The binder covered a surface of tRNA 2-thiouridine synthesizing protein B from Acinetobacter rudis formed by a helix, the C-terminal strand and the largely hydrophobic patch between them. Its second helix lay over the patch, while its third strand paired with the target's strand. All structures and effects on binding described here were predicted by computation, not measured.

Target sequence: MTSPDKSLYLVQSDYEKTLPILERIETIYSENDSIILMGEAVLHYMNQFLIEKSRIYILESELGLLNEELAPSHIKLLNSSQFADLVLEYNRCITFK

Starting binder: GEVQTFVVEIENANISEEESKKLLEEALEELRDALENLKDGVEITILANPSLAKQVAAEFILFLATGPGDYIATIDIKKLPDGDIDLDIKVEFN

This is the structural model for those sequences.
């Protein structure tokens, strides 16, 4: 029995475009999927859709964008090597800009 | 408009770190040229060992984050029976 397909969503959009993108992801998101927030999209880290998920990631290098000293409990941090490893764990990686 | 396709095959398992970095830079330059020529879309197919495929996928995602314009990029990842990885990268502009 093969594992089910799973997708990795990379949200690289400007701040003002990110909410519609997250709403679109919510309509297609499945339990095994994961989300990485990058750039200005990181500022949406407390979005209600994201808070309830266990596979939400931000790059360590961008932690300074948060108005907090530590990442919230629902956010997992990635260094560059972990980011590359994560990408290869998924059948499909989709980036939104 | 038409989607233009580029195929990059890196079939040799004995590629040095320096050779793999050079091949990655060449693949990124091809992508940059396609983006600058205002094409409707680009598809790049890369066949590589797991170490190089990891590097290529991560660098392409980061490279795309800095590009101008709105687009959706999809990377399909298929692990082949011989251990190599087939990366199919599609970029479509809005």
């Amino acid at each position: 029995m093969t594992s089910p397909d799973k997708s990795l969503y990379l949200v690289q959009s400007d701040y003002e475009k990110t909410l519609p993108i997250l709403e679109r992801i919510e309509t297609i998101y499945s339990e095994n999927d994961s989300i990485i927030l990058m750039g200005e999209a990181v500022l949406h880290y407390m979005n209600q859709f994201l808070i309830e998920k266990s596979r939400i990631y931000i790059l360590e290098s961008e932690l300074g964008l948060l108005n907090e000293e530590l990442a919230p409990s629902h956010i997992k941090l990635l260094n560059s090597s972990q980011f590359a490893d994560l990408v290869l764990e998924y059948n499909r990686c989709i980036t939104f800009k | 408009g038409e989607v233009q396709t580029f195929v990059v095959e890196i079939e040799n398992a004995n590629i040095s770190e320096e050779e793999s970095k050079k091949l990655l830079e060449e693949a990124l330059e091809e992508l940059r040229d396609a983006l600058e020529n205002l094409k409707d879309g680009v598809e790049i197919t890369i066949l590589a060992n797991p170490s190089l495929a990891k590097q290529v996928a991560a660098e392409f995602i980061l490279f795309l984050a800095t590009g101008p314009g709105d687009y959706i990029a999809t990377i399909d990842i298929k692990k082949l029976p011989d251990g190599d990885i087939d990366l199919d990268i599609k970029v479509e502009f809005n």

Each trial made changes to the binder and was compared with the reference, the best design up to that point. Changes were carried forward only when a variant became the reference.

Trial 1 combined K54I and A73V. Helical Lys54 had packed against target Ala84, Asp85 and Leu88 and formed a salt bridge with Asp85; Ala73 had paired with the target's Thr95 backbone. The variant was less likely to bind, by the model. No reliable pose emerged, possibly because isoleucine could not replace the charge pair.

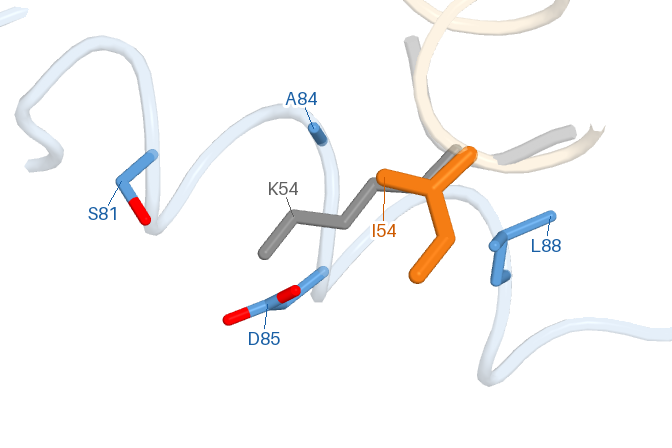
K54I near target Ala84, Asp85 and Leu88, with the old side chain gray, the new one orange and target residues blue. Each close-up shows one of several predicted models, with close polar atoms joined by dashes; a bond that most other predictions lack is treated as absent in the text.

Trial 2 paired K54R with A58R, whose alanine had rested on target Phe83 and Ala84. The effect was predicted to be neutral. Arg54 kept the salt bridge and hydrogen-bonded to target Ser81, while Arg58 reached target Ser80, suggesting room for long polar side chains here.

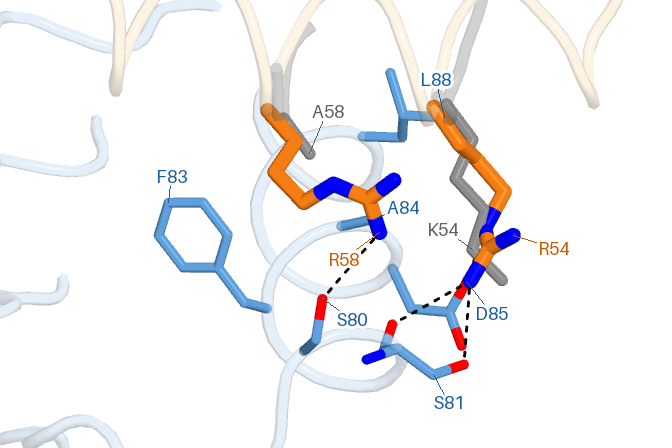
K54R and A58R beside target Ser80, Ser81, Phe83 and Asp85.

Trial 3 introduced I61L, G67D, P68E and A73Q. Helical Ile61 had contacted target Leu10, Phe83 and Val87. In the following loop, Gly67 had bonded through its backbone to target Lys97, which Pro68 grazed; Ala73 had contributed strand pairing. The modelled interaction was essentially unchanged. Leu61 added target Cys93, but neither acidic residue formed a salt bridge.

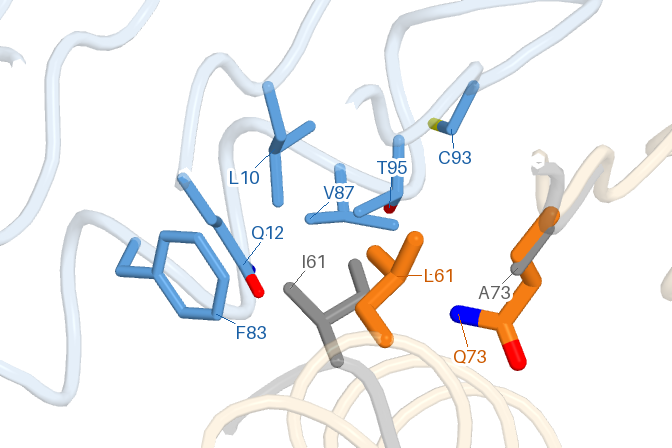
I61L and A73Q with target Leu10, Phe83, Val87, Cys93 and Thr95.

Trial 4 comprised L62M, G67R, D76K and K79A. Leu62, Gly67 and Lys79 had touched target Phe83, Lys97 and, faintly, Leu88, respectively; Asp76 had formed a salt bridge with target Arg92. The combination was predicted to be deleterious. Its pose was uncertain, perhaps because new positive charges approached the target's Arg92 and Lys97.

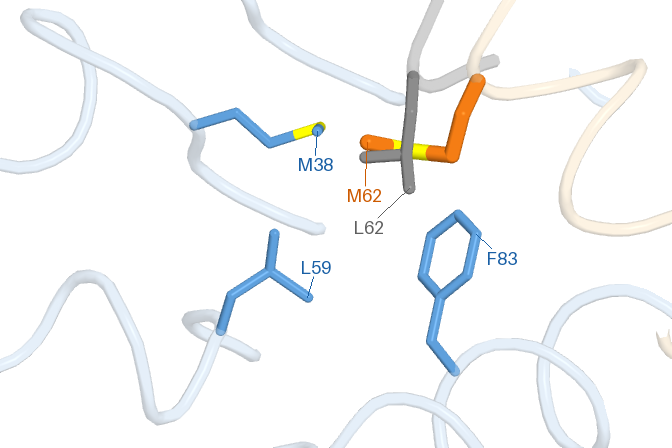
L62M near target Met38, Leu59 and Phe83.

Trial 5 made L62F, A65W, Y71E and I77E. Leu62 had met target Phe83, Ala65 target Gln12 and Lys97, Tyr71 target Lys97, and Ile77 target Val87, Leu88 and Asn91. Predicted binding stayed level. The pose shifted: Trp65 spread across the hydrophobic patch and Glu71 paired with the target's Lys97 charge, while Glu77 lost steady contact. Gains and losses may have cancelled.

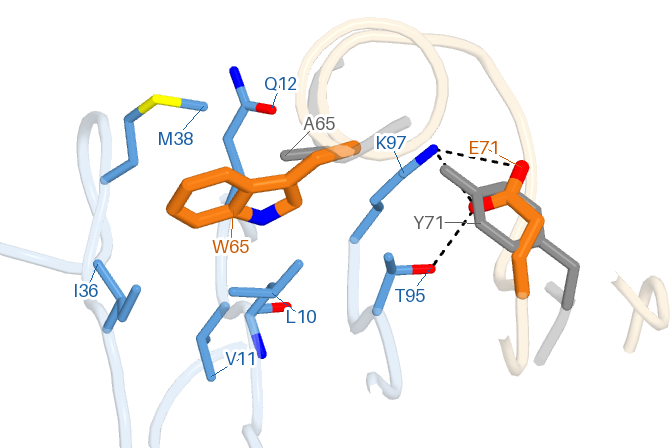
A65W and Y71E with target Leu10, Met38, Thr95 and Lys97, the old binder overlaid on the new pose.

In trial 6, L64I and P68A altered residues that had brushed target Lys97, while A73V and D76E altered the partners of target Thr95 and Arg92. By the model, binding was about equally likely. Val73 packed on the threonine and Glu76 lost the salt bridge, which thus seemed dispensable. Tolerance of A73V also pointed to K54I as the likelier liability in trial 1.

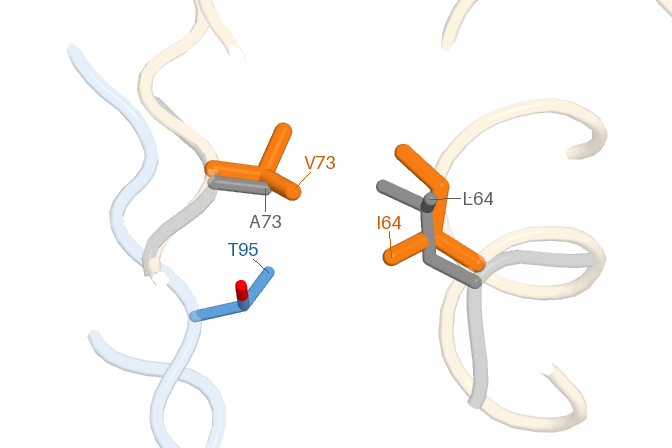
A73V and L64I, shown with target Thr95.

Trial 7 joined A65L, where alanine had touched target Gln12 and Lys97, to P68G, at the interface's fringe. The prediction was neutral. Leu65 reached target Met38 but lost its backbone bond to Lys97, apparently an even exchange.

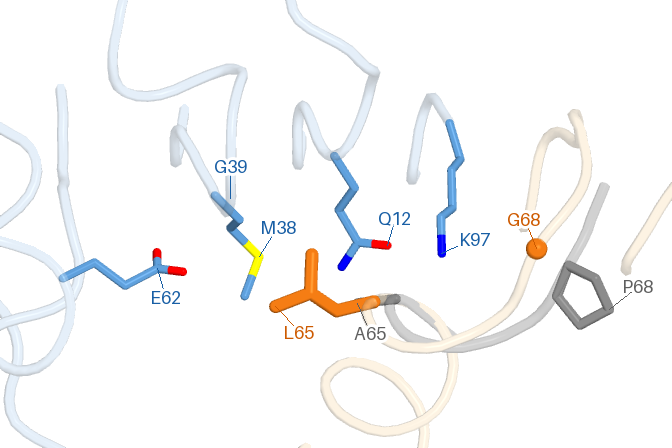
A65L and P68G near target Gln12, Met38 and Lys97.

In trial 8, I61V shortened the side chain on target Leu10, Phe83 and Val87, and G67E replaced the glycine bonded to target Lys97. The modelled interaction held steady. Val61 gave up target Val87, and Glu67 kept the backbone bond, which needs no particular side chain.

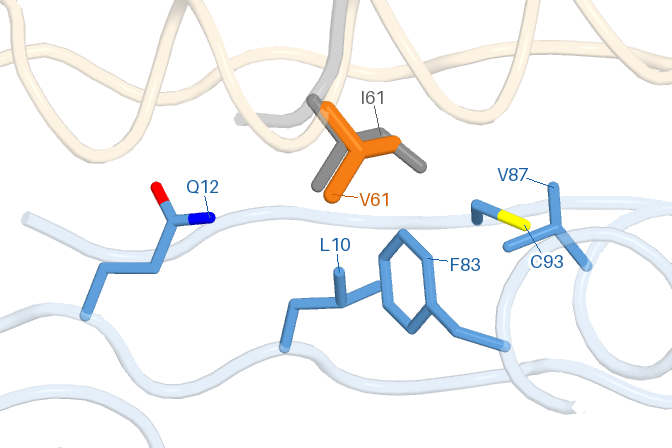
I61V among target Leu10, Phe83, Val87 and Cys93.

Trial 9 brought together A58E, A65L, I75Y and I85Y. The alanines had contacted target Phe83 and Ala84, and Gln12 and Lys97, respectively; Ile75 had paired with target Cys93, and Ile85, on the fourth strand, had skimmed target Leu88. The set was predicted to be neutral. Both tyrosines packed on those partners, but Lys54 lost some packing, possibly offsetting this.

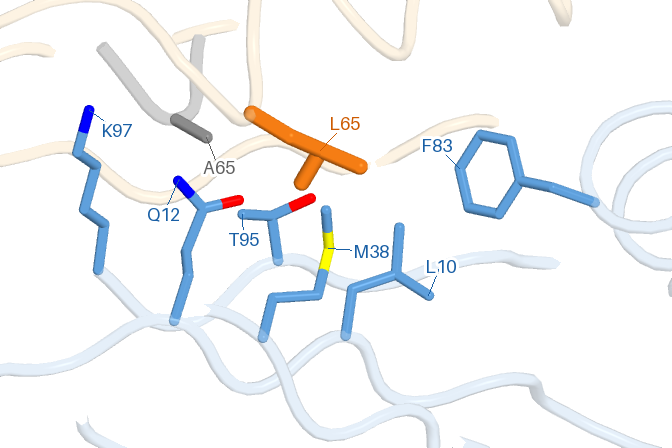
A65L with target Gln12, Met38 and Lys97.

Trial 10 applied I61V, again over target Leu10, Phe83 and Val87, with I72T, a strand position marginally touching target Ile94 and Thr95. The modelled interaction became much stronger, and this variant became the reference. Val61 now met target Leu10, Val87 and Cys93, while binder Ala57, Ala65 and Thr66 gained target Leu88, Leu10 and Gln12, respectively. The helix may have seated better. Since I61V had been neutral in trial 8, Thr72 probably contributed, although its scant contacts did not explain how.

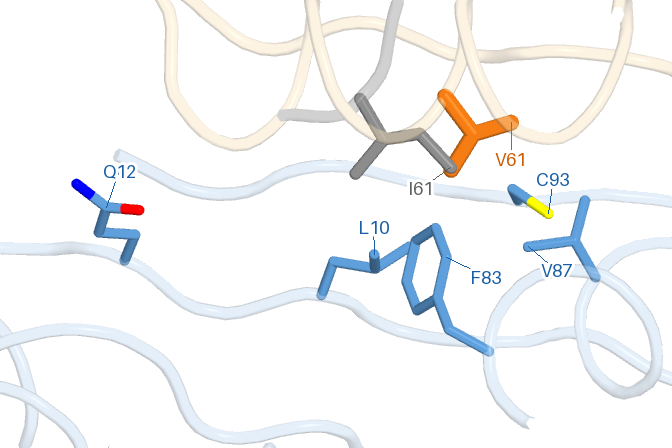
I61V against target Leu10, Val87 and Cys93.

Trial 11 tested G67N, at the backbone bond to target Lys97, and I75Y, where isoleucine had paired with and packed on target Cys93. Binding became far less likely, by the model. Both positions kept their contacts, but Val61 lost target Cys93, and Ala65 and Thr66 lost their recent gains. Tyrosine, tolerated earlier, may have crowded the reseated helix.

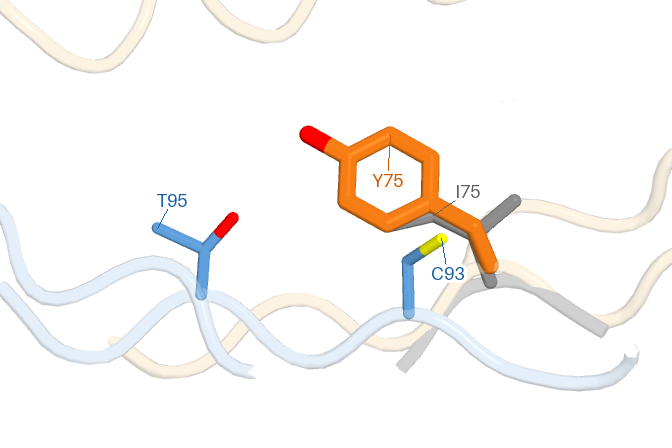
I75Y beside target Cys93 and Thr95.

Trial 12 changed the strand through D76E, at the salt bridge to target Arg92, and I77N, at the backbone pairing with target Asn91. The pair was predicted to be strongly deleterious. The bridge disappeared, Asn77 bonded to the target backbone at Leu88 and Tyr90, and Val61 left target Val87 and Cys93. The new polar bonds apparently could not compensate for disturbed hydrophobic packing.

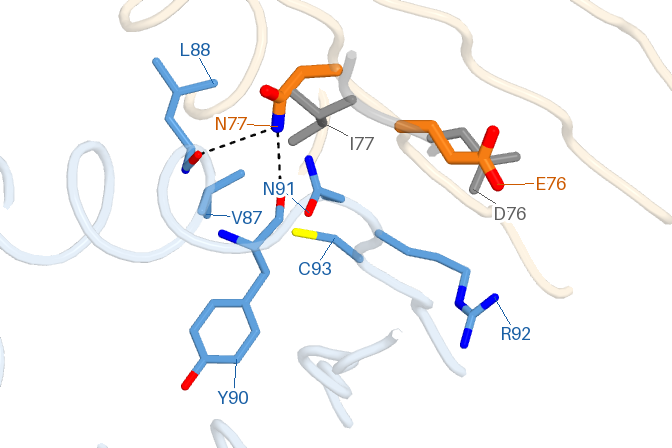
I77N and D76E with target Leu88, Tyr90, Asn91 and Arg92.

In trial 13, A57L and A58G replaced helical alanines lying on target Leu88 and on target Phe83 and Ala84, respectively. The modelled interaction weakened sharply. Leu57 reached target Val87, Gly58 had no stable partner, and Val61 again lost target Val87 and Cys93. The leucine may have displaced the valine.

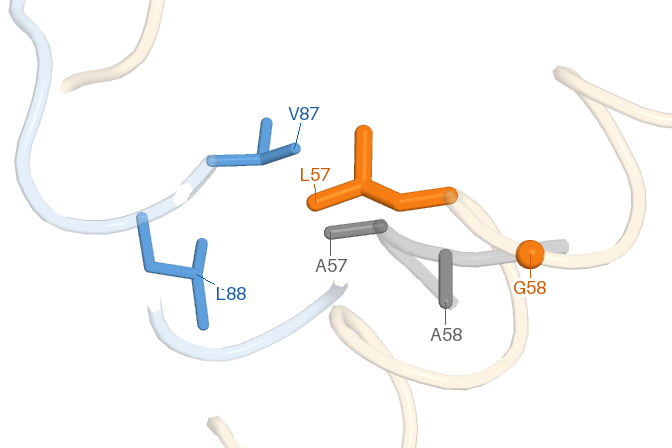
A57L and A58G near target Val87 and Leu88, the old binder overlaid on the new pose.

Trial 14 combined A53E, G69Q, Y71W and I75K. Ala53 and Gly69 had lightly touched target Leu88 and Lys97, respectively, while Tyr71 had packed on target Lys97 and Ile75 on target Cys93. The model rated binding much less likely and gave no dependable pose. Burying the charge of Lys75 was one plausible cause.

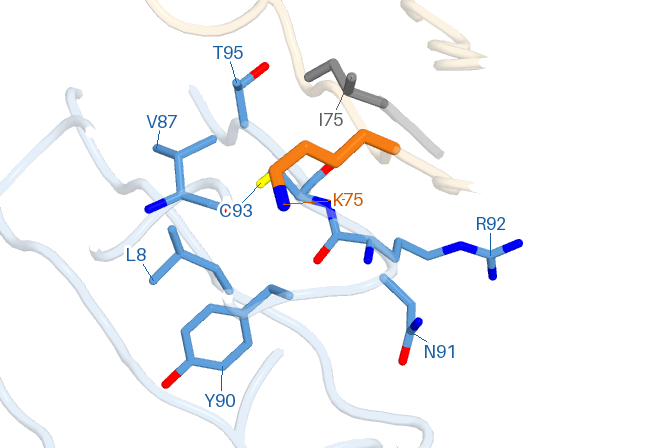
I75K near target Val87, Cys93 and Thr95, the variant overlaid on the earlier pose.

Trial 15 made A57R, G67Y, Y71I and I75M, at positions contacting target Leu88, Lys97, Lys97 again and Cys93. The predicted effect was markedly deleterious. Arg57 bonded to the target backbone, but Lys54 lost its salt bridge and Met75 did not pack on target Cys93. Bulk at position 57 was again a suspect.

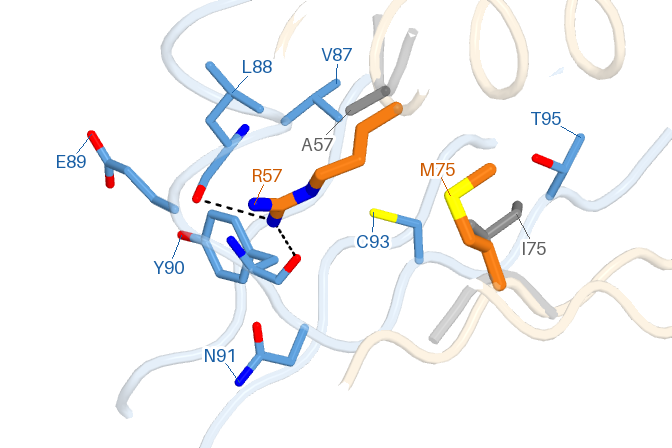
A57R and I75M with target Leu88, Tyr90 and Cys93.

Trial 16 trimmed two side chains: A58G, over target Phe83 and Ala84, and T72S, near target Ile94 and Thr95. The changes were predicted to be beneficial and entered the reference. Both new residues made little contact, but Lys54 gained a hydrogen bond to target Ser81 and Thr66 reached target Met38. Glycine may have allowed a closer approach, making A57L the likelier liability in trial 13.

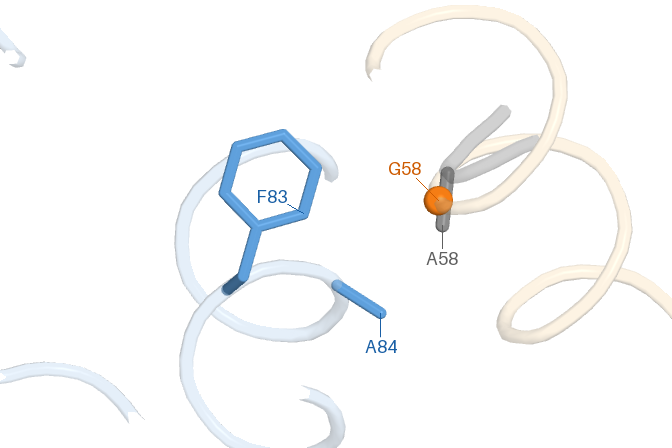
A58G facing target Phe83 and Ala84.

In trial 17, G67A altered the loop bonded to target Lys97, and I75V shortened the side chain on target Cys93. The modelled interaction was about as strong as before. Both backbone bonds survived, while Val75 no longer packed on the cysteine, suggesting that this packing was optional.

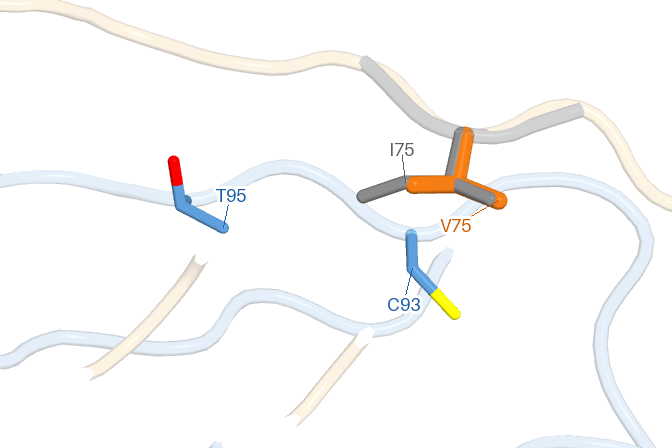
I75V beside target Cys93 and Thr95.

Trial 18 repeated G67A and I75V, at target Lys97 and Cys93, adding L38A, in a binder loop without steady target contact, and S72T, where serine had grazed target Thr95. This variant was more likely to bind, by the model, and became the reference. Thr72 packed on target Phe96, Asp70 formed a salt bridge with target Lys17, and Tyr71 regained backbone pairing with target Lys97. Given trial 17, the benefit probably required S72T, L38A or both; threonine's preference for strands offered one explanation.

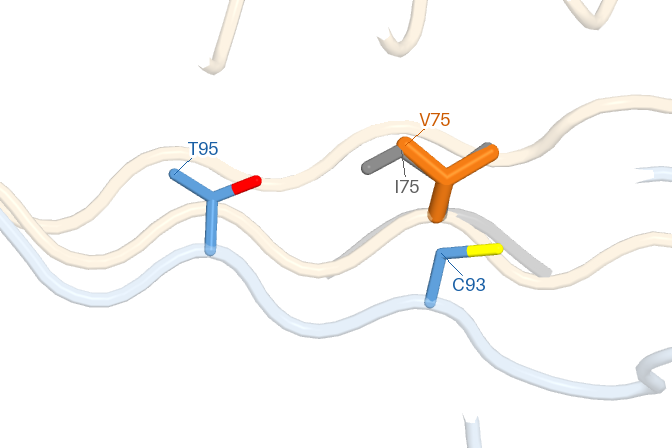
I75V with target Cys93 and Thr95.

That variant was the best overall. It carried L38A, A58G, I61V, G67A, I72T and I75V, had a confidently modelled interface, and was predicted to be far more likely to bind than the starting design.

Final binder: GEVQTFVVEIENANISEEESKKLLEEALEELRDALENAKDGVEITILANPSLAKQVAGEFVLFLATAPGDYTATVDIKKLPDGDIDLDIKVEFN

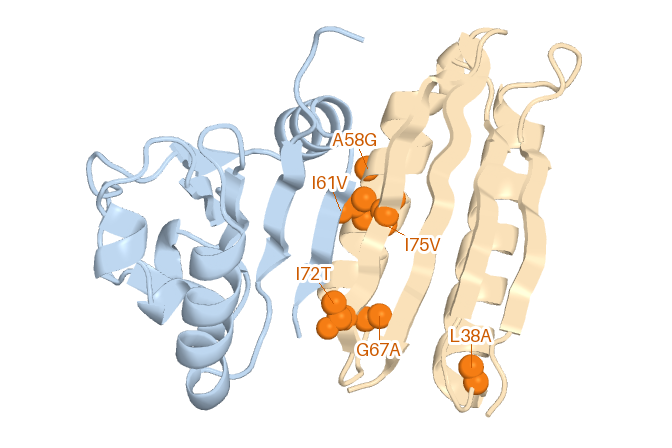
The final complex, with the target pale blue, the binder pale orange and side chains differing from the start as orange spheres.

The predictions favored a binder strand that paired through positions 71, 73, 75 and 77 with target Lys97, Thr95, Cys93 and Asn91, ideally with threonine at 72 and compact hydrophobic residues at 75 and 77. On the binder helix, they favored valine at 61 against target Leu10, Phe83, Val87 and Cys93, leucine at 62 on Phe83, small residues at 57 and 58, and a positive charge at 54 facing target Asp85. Aspartates at 70 and 76 complemented target Lys17 and Arg92. Bulk at 57, loss of the charge at 54 and lysine at 75 or 76 appeared best avoided, although each was tried only alongside other changes. Extra contacts from large side chains brought no evident predicted gain, and the model preferred a close fit of small residues.